Interviewer: The target is a glyoxalase/bleomycin resistance protein/dioxygenase from Mycobacteriaceae: MMTTTPAVSARAHHTGIVVDNLDAQTRWYKKAFGMTEESRHQPDRGVRTVLLATESGLRIELVECLGSHRLQQYDGPRAAAAAQGYHHWAVEVDDAATAFAALVHAGAGIGAPPSAGPRGSAFAYVLDPEGNPIELVQVSSRSAASLQ

The starting design is an 86-residue minibinder: MSEEEARRIIEEGIRQAKEFIWKVLDIVAEYPEDKKDELIEGYIKQLSELVPPEAHPLARRKVEENLKKVLKEVAEEHERRKRRRQ

Predicted complex (target, then binder):
């Protein structure tokens, strides 16, 4: 039984999202999360990509592919889980309610409003302007102080 | 799930929703009423899903009605509080 060494040593790098409008989505993510453009590529005719990053190393790759289309509309985390596959992207935030409200003000849709999790944690979902779900995860330290 | 367990889960969910909606309403005080309504509807949907659909279809409708009433009261109190600041 192998209990001490994983097969691969890895760290998180990015999430990829295929989008309809690369320029508009790039502008939104830059404004909403304070991201800057790390790189831009055209790996194939009809495909453009932009890699956006925060200073903390959170990365998203936006992919525009000619002829692509949206398969399903997000209708909340439980309803969307009826489709197998990748479900959402998640980011850690200091305060889920504050981040949720700021993102909705910046044009995000409501996926699921802020709710408490265990031990003073919290979570919420927003939708980017094209309806892609983003989970906002608050781990317990700041939330625990404010709930006391 | 027993009826008492379901009731307790919903009551705690309502309490937490009131706390979170107060916080969000303070942050987005200048939002139009349709955005505030959308937030309330999101909480109603989330909490209604805690009640199994096959067991209590009328219970889901009653939960939704009760949540609308409670959250309307919270929004009205928030608006009174906002007016006192003016």
């Amino acid at each position: 039984m192998m209990t001490t060494t994983p097969a691969v040593s890895a760290r998180a790098h990015h999430t990829g999202i295929v989008v309809d409008n690369l320029d508009a989505q790039t502008r939104w993510y830059k404004k909403a999360f304070g991201m800057t453009e790390e790189s831009r590529h055209q790996p194939d005719r009809g495909v453009r990509t932009v890699l956006l990053a925060t200073e903390s190393g959170l990365r998203i790759e936006l992919v525009e592919c000619l002829g692509s289309h949206r398969l399903q509309q997000y209708d909340g985390p439980r309803a969307a889980a009826a489709a197998q596959g990748y479900h959402h992207w998640a980011v850690e935030v200091d305060d889920a309610a504050t981040a949720f409200a700021a993102l909705v003000h910046a044009g995000a849709g409501i996926g699921a409003p802020p709710s408490a999790g265990p031990r003073g944690s919290a979570f919420a979902y927003v939708l980017d302007p094209e309806g892609n779900p983003i989970e906002l995860v608050q781990v317990s330290s700041r939330s625990a102080a404010s709930l006391q | 799930m027993s009826e008492e367990e379901a009731r307790r889960i919903i009551e705690e969910g309502i309490r937490q929703a009131k706390e979170f909606i107060w916080k969000v309403l303070d942050i987005v005080a200048e939002y139009p009423e349709d955005k505030k309504d959308e937030l309330i509807e999101g909480y109603i949907k989330q909490l209604s899903e805690l009640v199994p659909p096959e067991a209590h279809p009328l219970a889901r409708r009653k939960v939704e009605e009760n949540l609308k009433k409670v959250l309307k009261e919270v929004a009205e109190e928030h608006e009174r509080r906002k007016r006192r600041r003016q």

How does it sit?

Designer: Every structure and binding outcome here is computed, not measured. The binder's first helix lays Phe20 and Val24 against target Pro114, and Ile27 against target Thr98 and Ala101, while its Lys23 pairs with target Asp95. In its second helix, Leu39 meets target Phe100 and Tyr43 meets target Pro113 and Pro114.

Interviewer: Does a binder with Leu39→Val + Gln46→Val bind less or more avidly than the start?

Designer: Less avidly, by prediction. The variant cannot be placed reliably. Shorter valines may forfeit Leu39's packing on target Phe100 and Gln46's hydrogen bond to target Ser115.

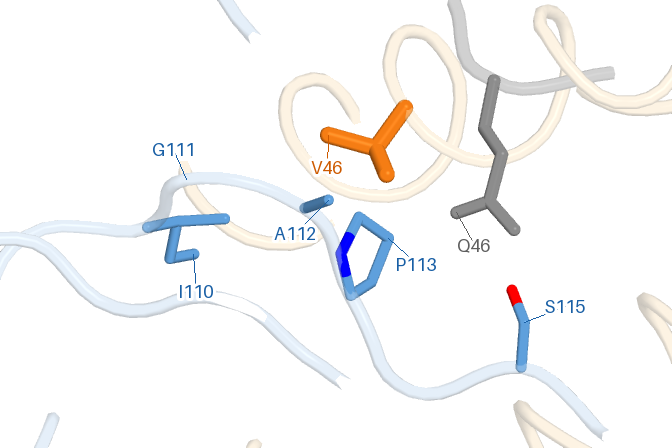
Gln46→Val overlaid on the earlier pose near Pro113 and Ser115, with the old side chain gray, the new one orange and target residues blue. The close-ups each come from a single predicted structure, whose polar contacts are dashed; a bond that most other predictions lack is treated as absent in the text.

Interviewer: Could Glu38→Asp + Lys45→Arg weaken the interaction?

Designer: Yes, it is predicted to. On the second helix, Glu38 rests on target Ile110 and Lys45 grazes target Asp75 and Gly76. Both charges are preserved, so shape may matter, but the new contacts are uncertain.

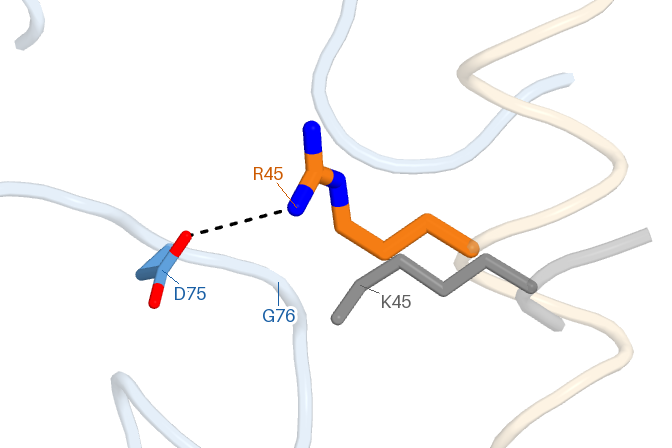
Lys45→Arg near target Asp75 and Gly76.

Interviewer: What verdict would you give Leu39→Val + Tyr43→Phe?

Designer: Unfavourable; computed binding goes down, with no dependable pose. Phenylalanine lacks the hydroxyl that bonds Tyr43 to the backbone of target Pro114, though shortening Leu39 could equally be responsible.

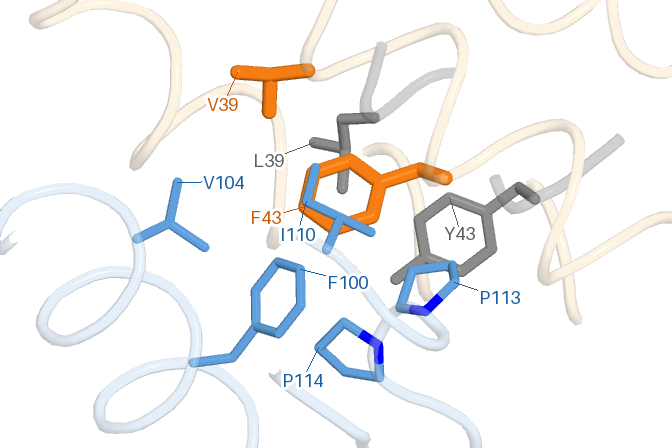
Leu39→Val + Tyr43→Phe overlaid on the earlier pose near target Phe100, Pro113 and Pro114.

Interviewer: What's Gly42→Phe likely to do to binding?

Designer: Diminish it, the prediction says. This second-helix glycine just brushes target Pro113. A ring may be too bulky for that gap, although the variant's placement is unresolved.

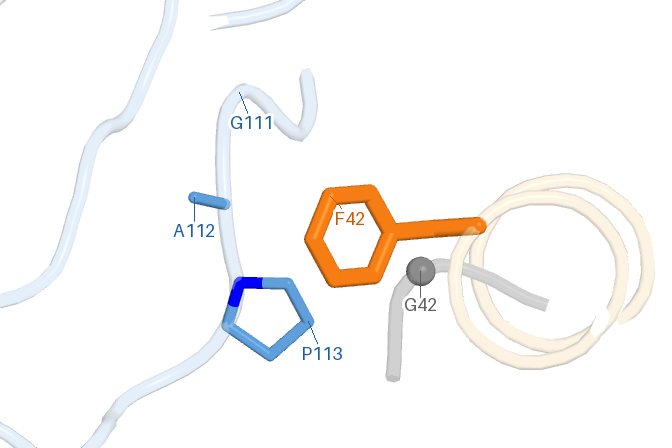
Gly42→Phe near target Gly111, Ala112 and Pro113.

Interviewer: Should Tyr31→Leu + Glu38→Gly be considered a gain-of-binding variant?

Designer: Yes, the predicted gain is large, and it becomes the running best. In the binder's loop, Tyr31 hydrogen-bonds to the backbone of target Ala101 and His105; leucine instead nestles against target Val104 and His105. Glycine gives up most of the contact with target Ile110. The first helix also adjusts, with Val24 reaching target Thr98 and Ala101, and Ile27 reaching target His105, while a few contacts elsewhere lapse. Leucine may let the helices fit better, but this trial cannot separate the swaps.

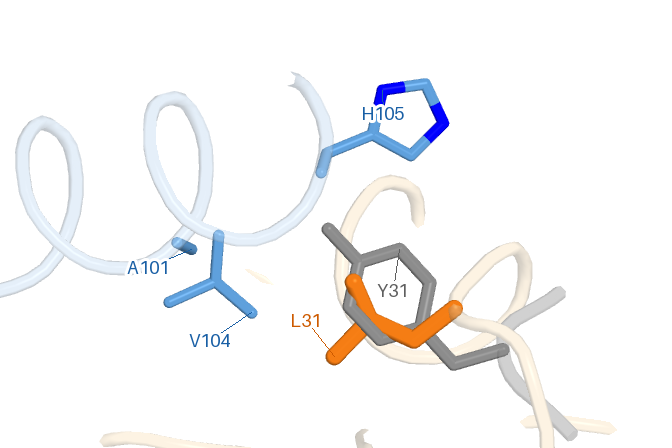
Tyr31→Leu near target Ala101, Val104 and His105.

Interviewer: Describe the change in predicted affinity from Gly42→Ala.

Designer: It rises, and the swap is kept. Alanine packs against target Pro113, which glycine only skims, and binder Lys23 picks up target Ala97. A methyl group seems to fill a space too tight for phenylalanine.

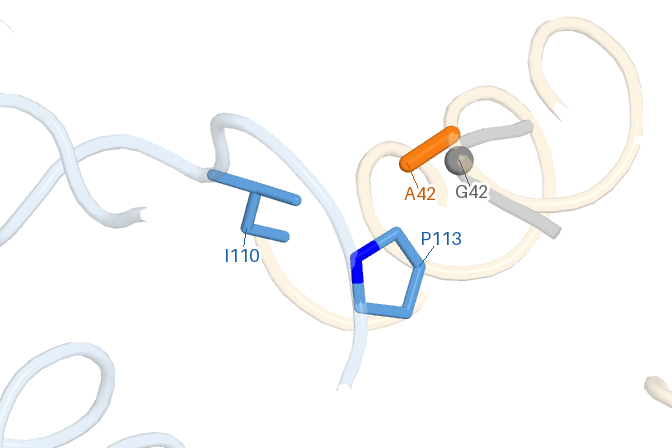
Gly42→Ala near target Ile110 and Pro113.

Interviewer: Does Phe20→Leu + Ala42→Arg bind less or more avidly than the running best?

Designer: Far less avidly in the prediction, and no clear pose emerges. Phe20 covers target Ala97, Phe100 and Pro114. Leucine may underfill that patch, arginine may crowd target Pro113, or both.

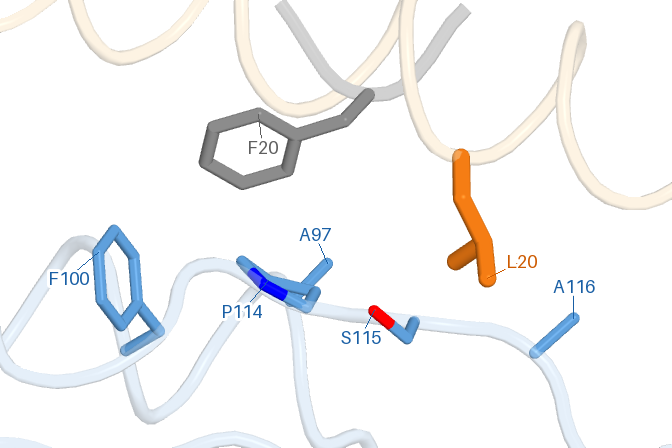
Phe20→Leu near target Ala97, Phe100 and Pro114.

Interviewer: Could Lys35→Glu weaken the interaction?

Designer: Yes, weaker binding is expected. Lys35, on the second helix, lies along target Val104 and hydrogen-bonds to the backbone of target Ala108. Glutamate cannot donate that bond and only grazes target Val104 and Ile110, which probably explains the loss.

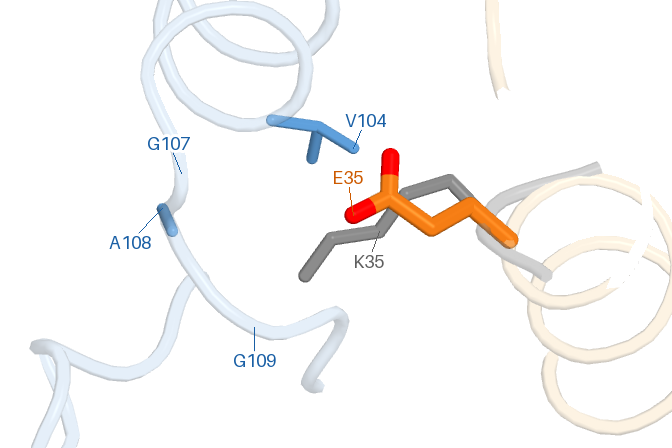
Lys35→Glu near target Val104 and Ala108.

Interviewer: What is your verdict on Glu30→Gln + Lys35→Tyr?

Designer: Very unfavourable; modelled binding drops sharply. Tyrosine packs against target Val104 and Ile110, but the backbone bond is again missing. Binder positions 30 and 31 also lose contact with target His105, a faint one in the first case. The added packing apparently cannot compensate.

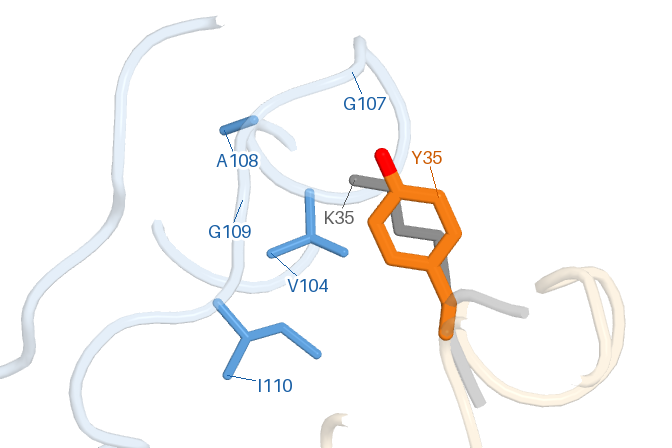
Lys35→Tyr near target Val104, Ala108 and Ile110.

Interviewer: What's Leu39→Tyr likely to do?

Designer: Greatly diminish predicted binding. Leucine sits against target Phe100, where a larger ring with a polar tip plausibly does not fit. There is no trustworthy pose to confirm that.

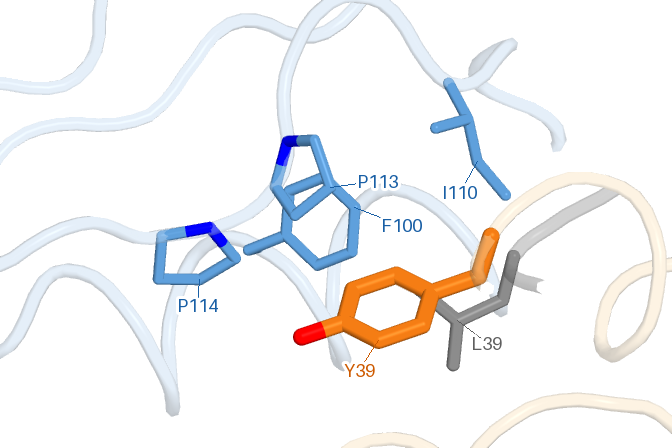
Leu39→Tyr near target Phe100, Ile110 and Pro113.

Interviewer: Does Val24→Glu + Leu25→Arg count as a gain-of-binding variant?

Designer: Yes, it gains computed binding, and both swaps join the running best. Glu24 keeps valine's packing on target Thr98 and Ala101, adds Ala97, and hydrogen-bonds to Thr98. Binder Lys23 trades its contact with target Ala97 for a bond to that same threonine. These bonds may outweigh Glu24's closeness to the like charge of target Asp95. Position 25 makes no lasting contact before or after, though its contribution cannot be excluded.

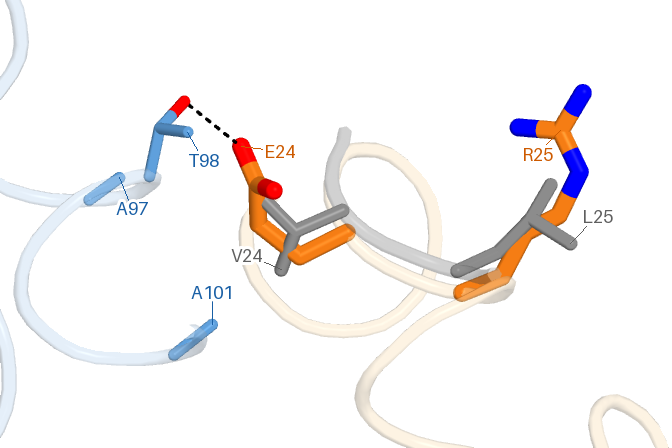
Val24→Glu + Leu25→Arg with target Ala97, Thr98 and Ala101.

Interviewer: How does predicted affinity change with Gly38→Glu + Lys68→Glu?

Designer: It holds about steady, so neither is kept. Glu38 regains packing on target Ile110 and bonds to its backbone, without evident benefit. Position 68, on the binder's third helix, has no stable target contact either way.

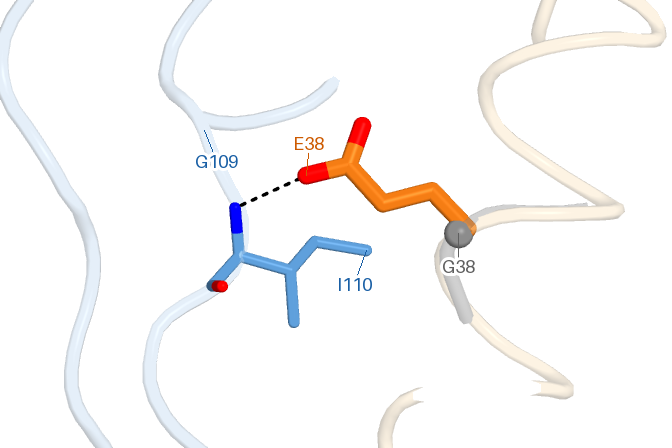
Gly38→Glu near target Gly109 and Ile110.

Interviewer: Does Trp22→Tyr + Glu64→Arg bind less or more avidly?

Designer: About equally, as modelled, and the running best stands. These positions, on the binder's first and third helices, do not consistently engage the target with old or new side chains.

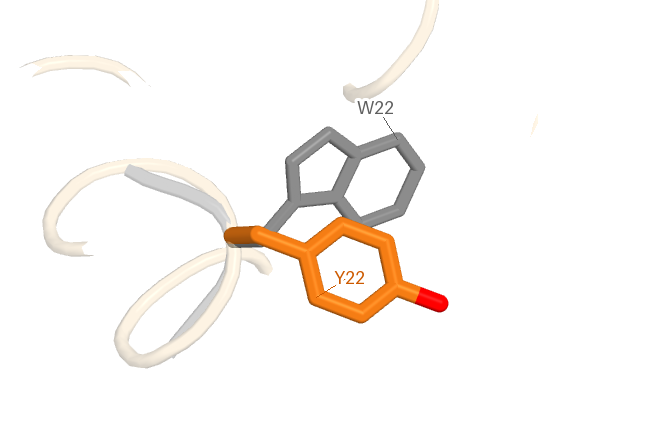
Trp22→Tyr, with no target residue near enough to draw.

Interviewer: Could Leu31→Gln + Leu39→Glu weaken the interaction?

Designer: Yes, severely, according to the prediction. Leu31 covers target Val104 and His105, and Leu39 covers target Phe100. The variant has no settled placement, but burying polar or charged groups on this largely nonpolar surface is probably costly.

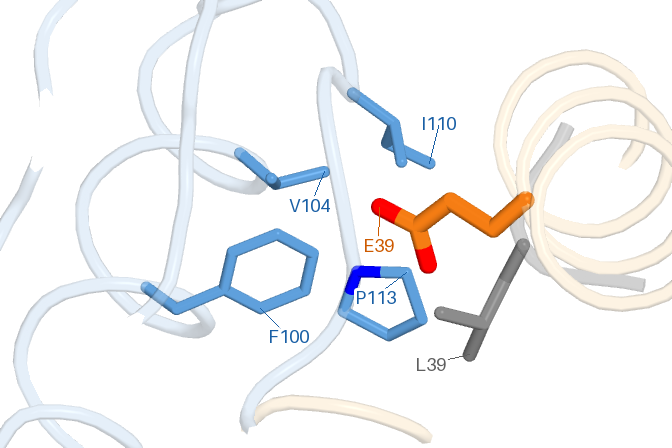
Leu39→Glu overlaid on the earlier pose near target Phe100, Val104 and Ile110.

Interviewer: What verdict would you give Gly38→Glu alone?

Designer: Neutral; predicted binding is essentially flat, and glycine stays. The packing and backbone bond to target Ile110 appear again, while binder Lys45 loses its packing on target Asp75. This indifference suggests that Tyr31→Leu drives the earlier large gain, though that swap never appears alone.

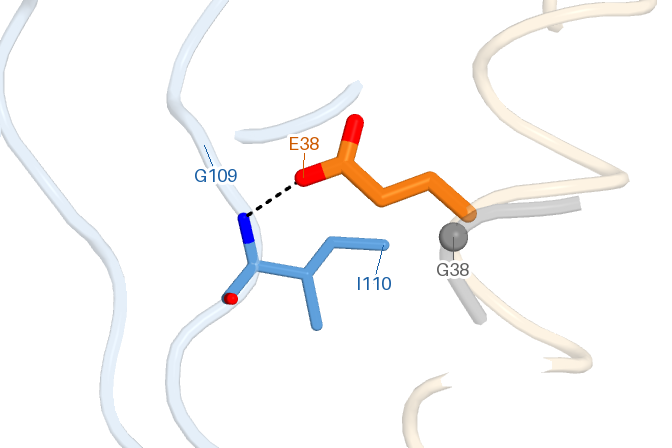
Gly38→Glu beside target Gly109 and Ile110.

Interviewer: What's Glu24→Ile + Ile27→Val likely to do?

Designer: Cut expected binding substantially. Ile24 still touches target Ala97 and Ala101, but the hydrogen bonds from binder positions 23 and 24 to target Thr98 vanish. Val27 falls short of target Ala102, and binder Leu31 slips off target Val104. Lost bonds and looser packing may both contribute.

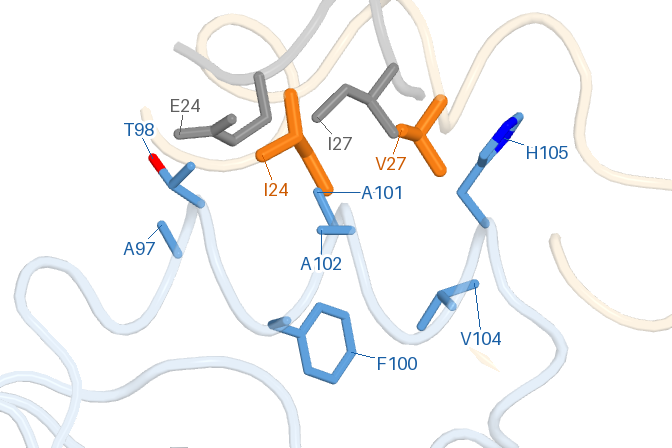
Glu24→Ile + Ile27→Val near target Thr98, Ala101, Ala102 and His105.

Interviewer: Which design is best overall?

Designer: The one carrying Val24→Glu + Leu25→Arg + Tyr31→Leu + Glu38→Gly + Gly42→Ala. It has a confidently modelled interface and is predicted to bind far better than the start: MSEEEARRIIEEGIRQAKEFIWKERDIVAELPEDKKDGLIEAYIKQLSELVPPEAHPLARRKVEENLKKVLKEVAEEHERRKRRRQ

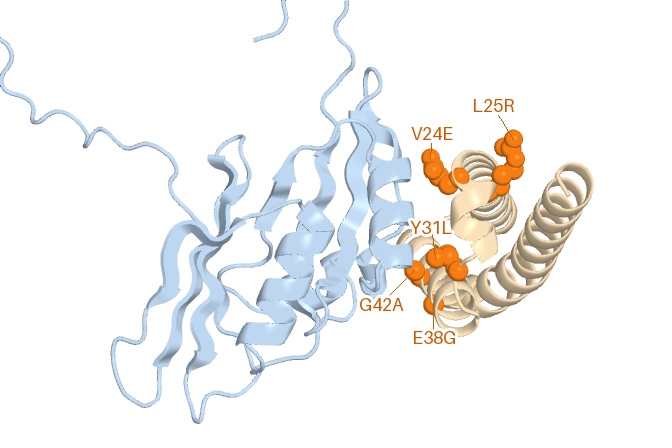
The final complex, with the target pale blue, the binder pale orange and side chains that differ from the start as orange spheres.

Interviewer: What does this target want from a binder?

Designer: The predictions favour closely fitted nonpolar side chains: binder Phe20, Ile27, Leu31 and Leu39 against the target helix from Ala97 to His105, and a small Ala42 beside Tyr43 on target Pro113. Around that core they favour polar partners: Lys23 for target Asp95, Lys23 and Glu24 for target Thr98, Lys35 for the backbone of target Ala108, and Gln46 for target Ser115. Several of these preferences rest on paired swaps or contacts alone.

Binder position 38 accepts glycine or glutamate, and positions 22, 64 and 68 seem tolerant. The predictions argue against aromatic bulk at 39 or 42 and against losing the hydrogen-bond donor at 35. Less directly, they discourage shrinking the nonpolar core or making its leucines polar.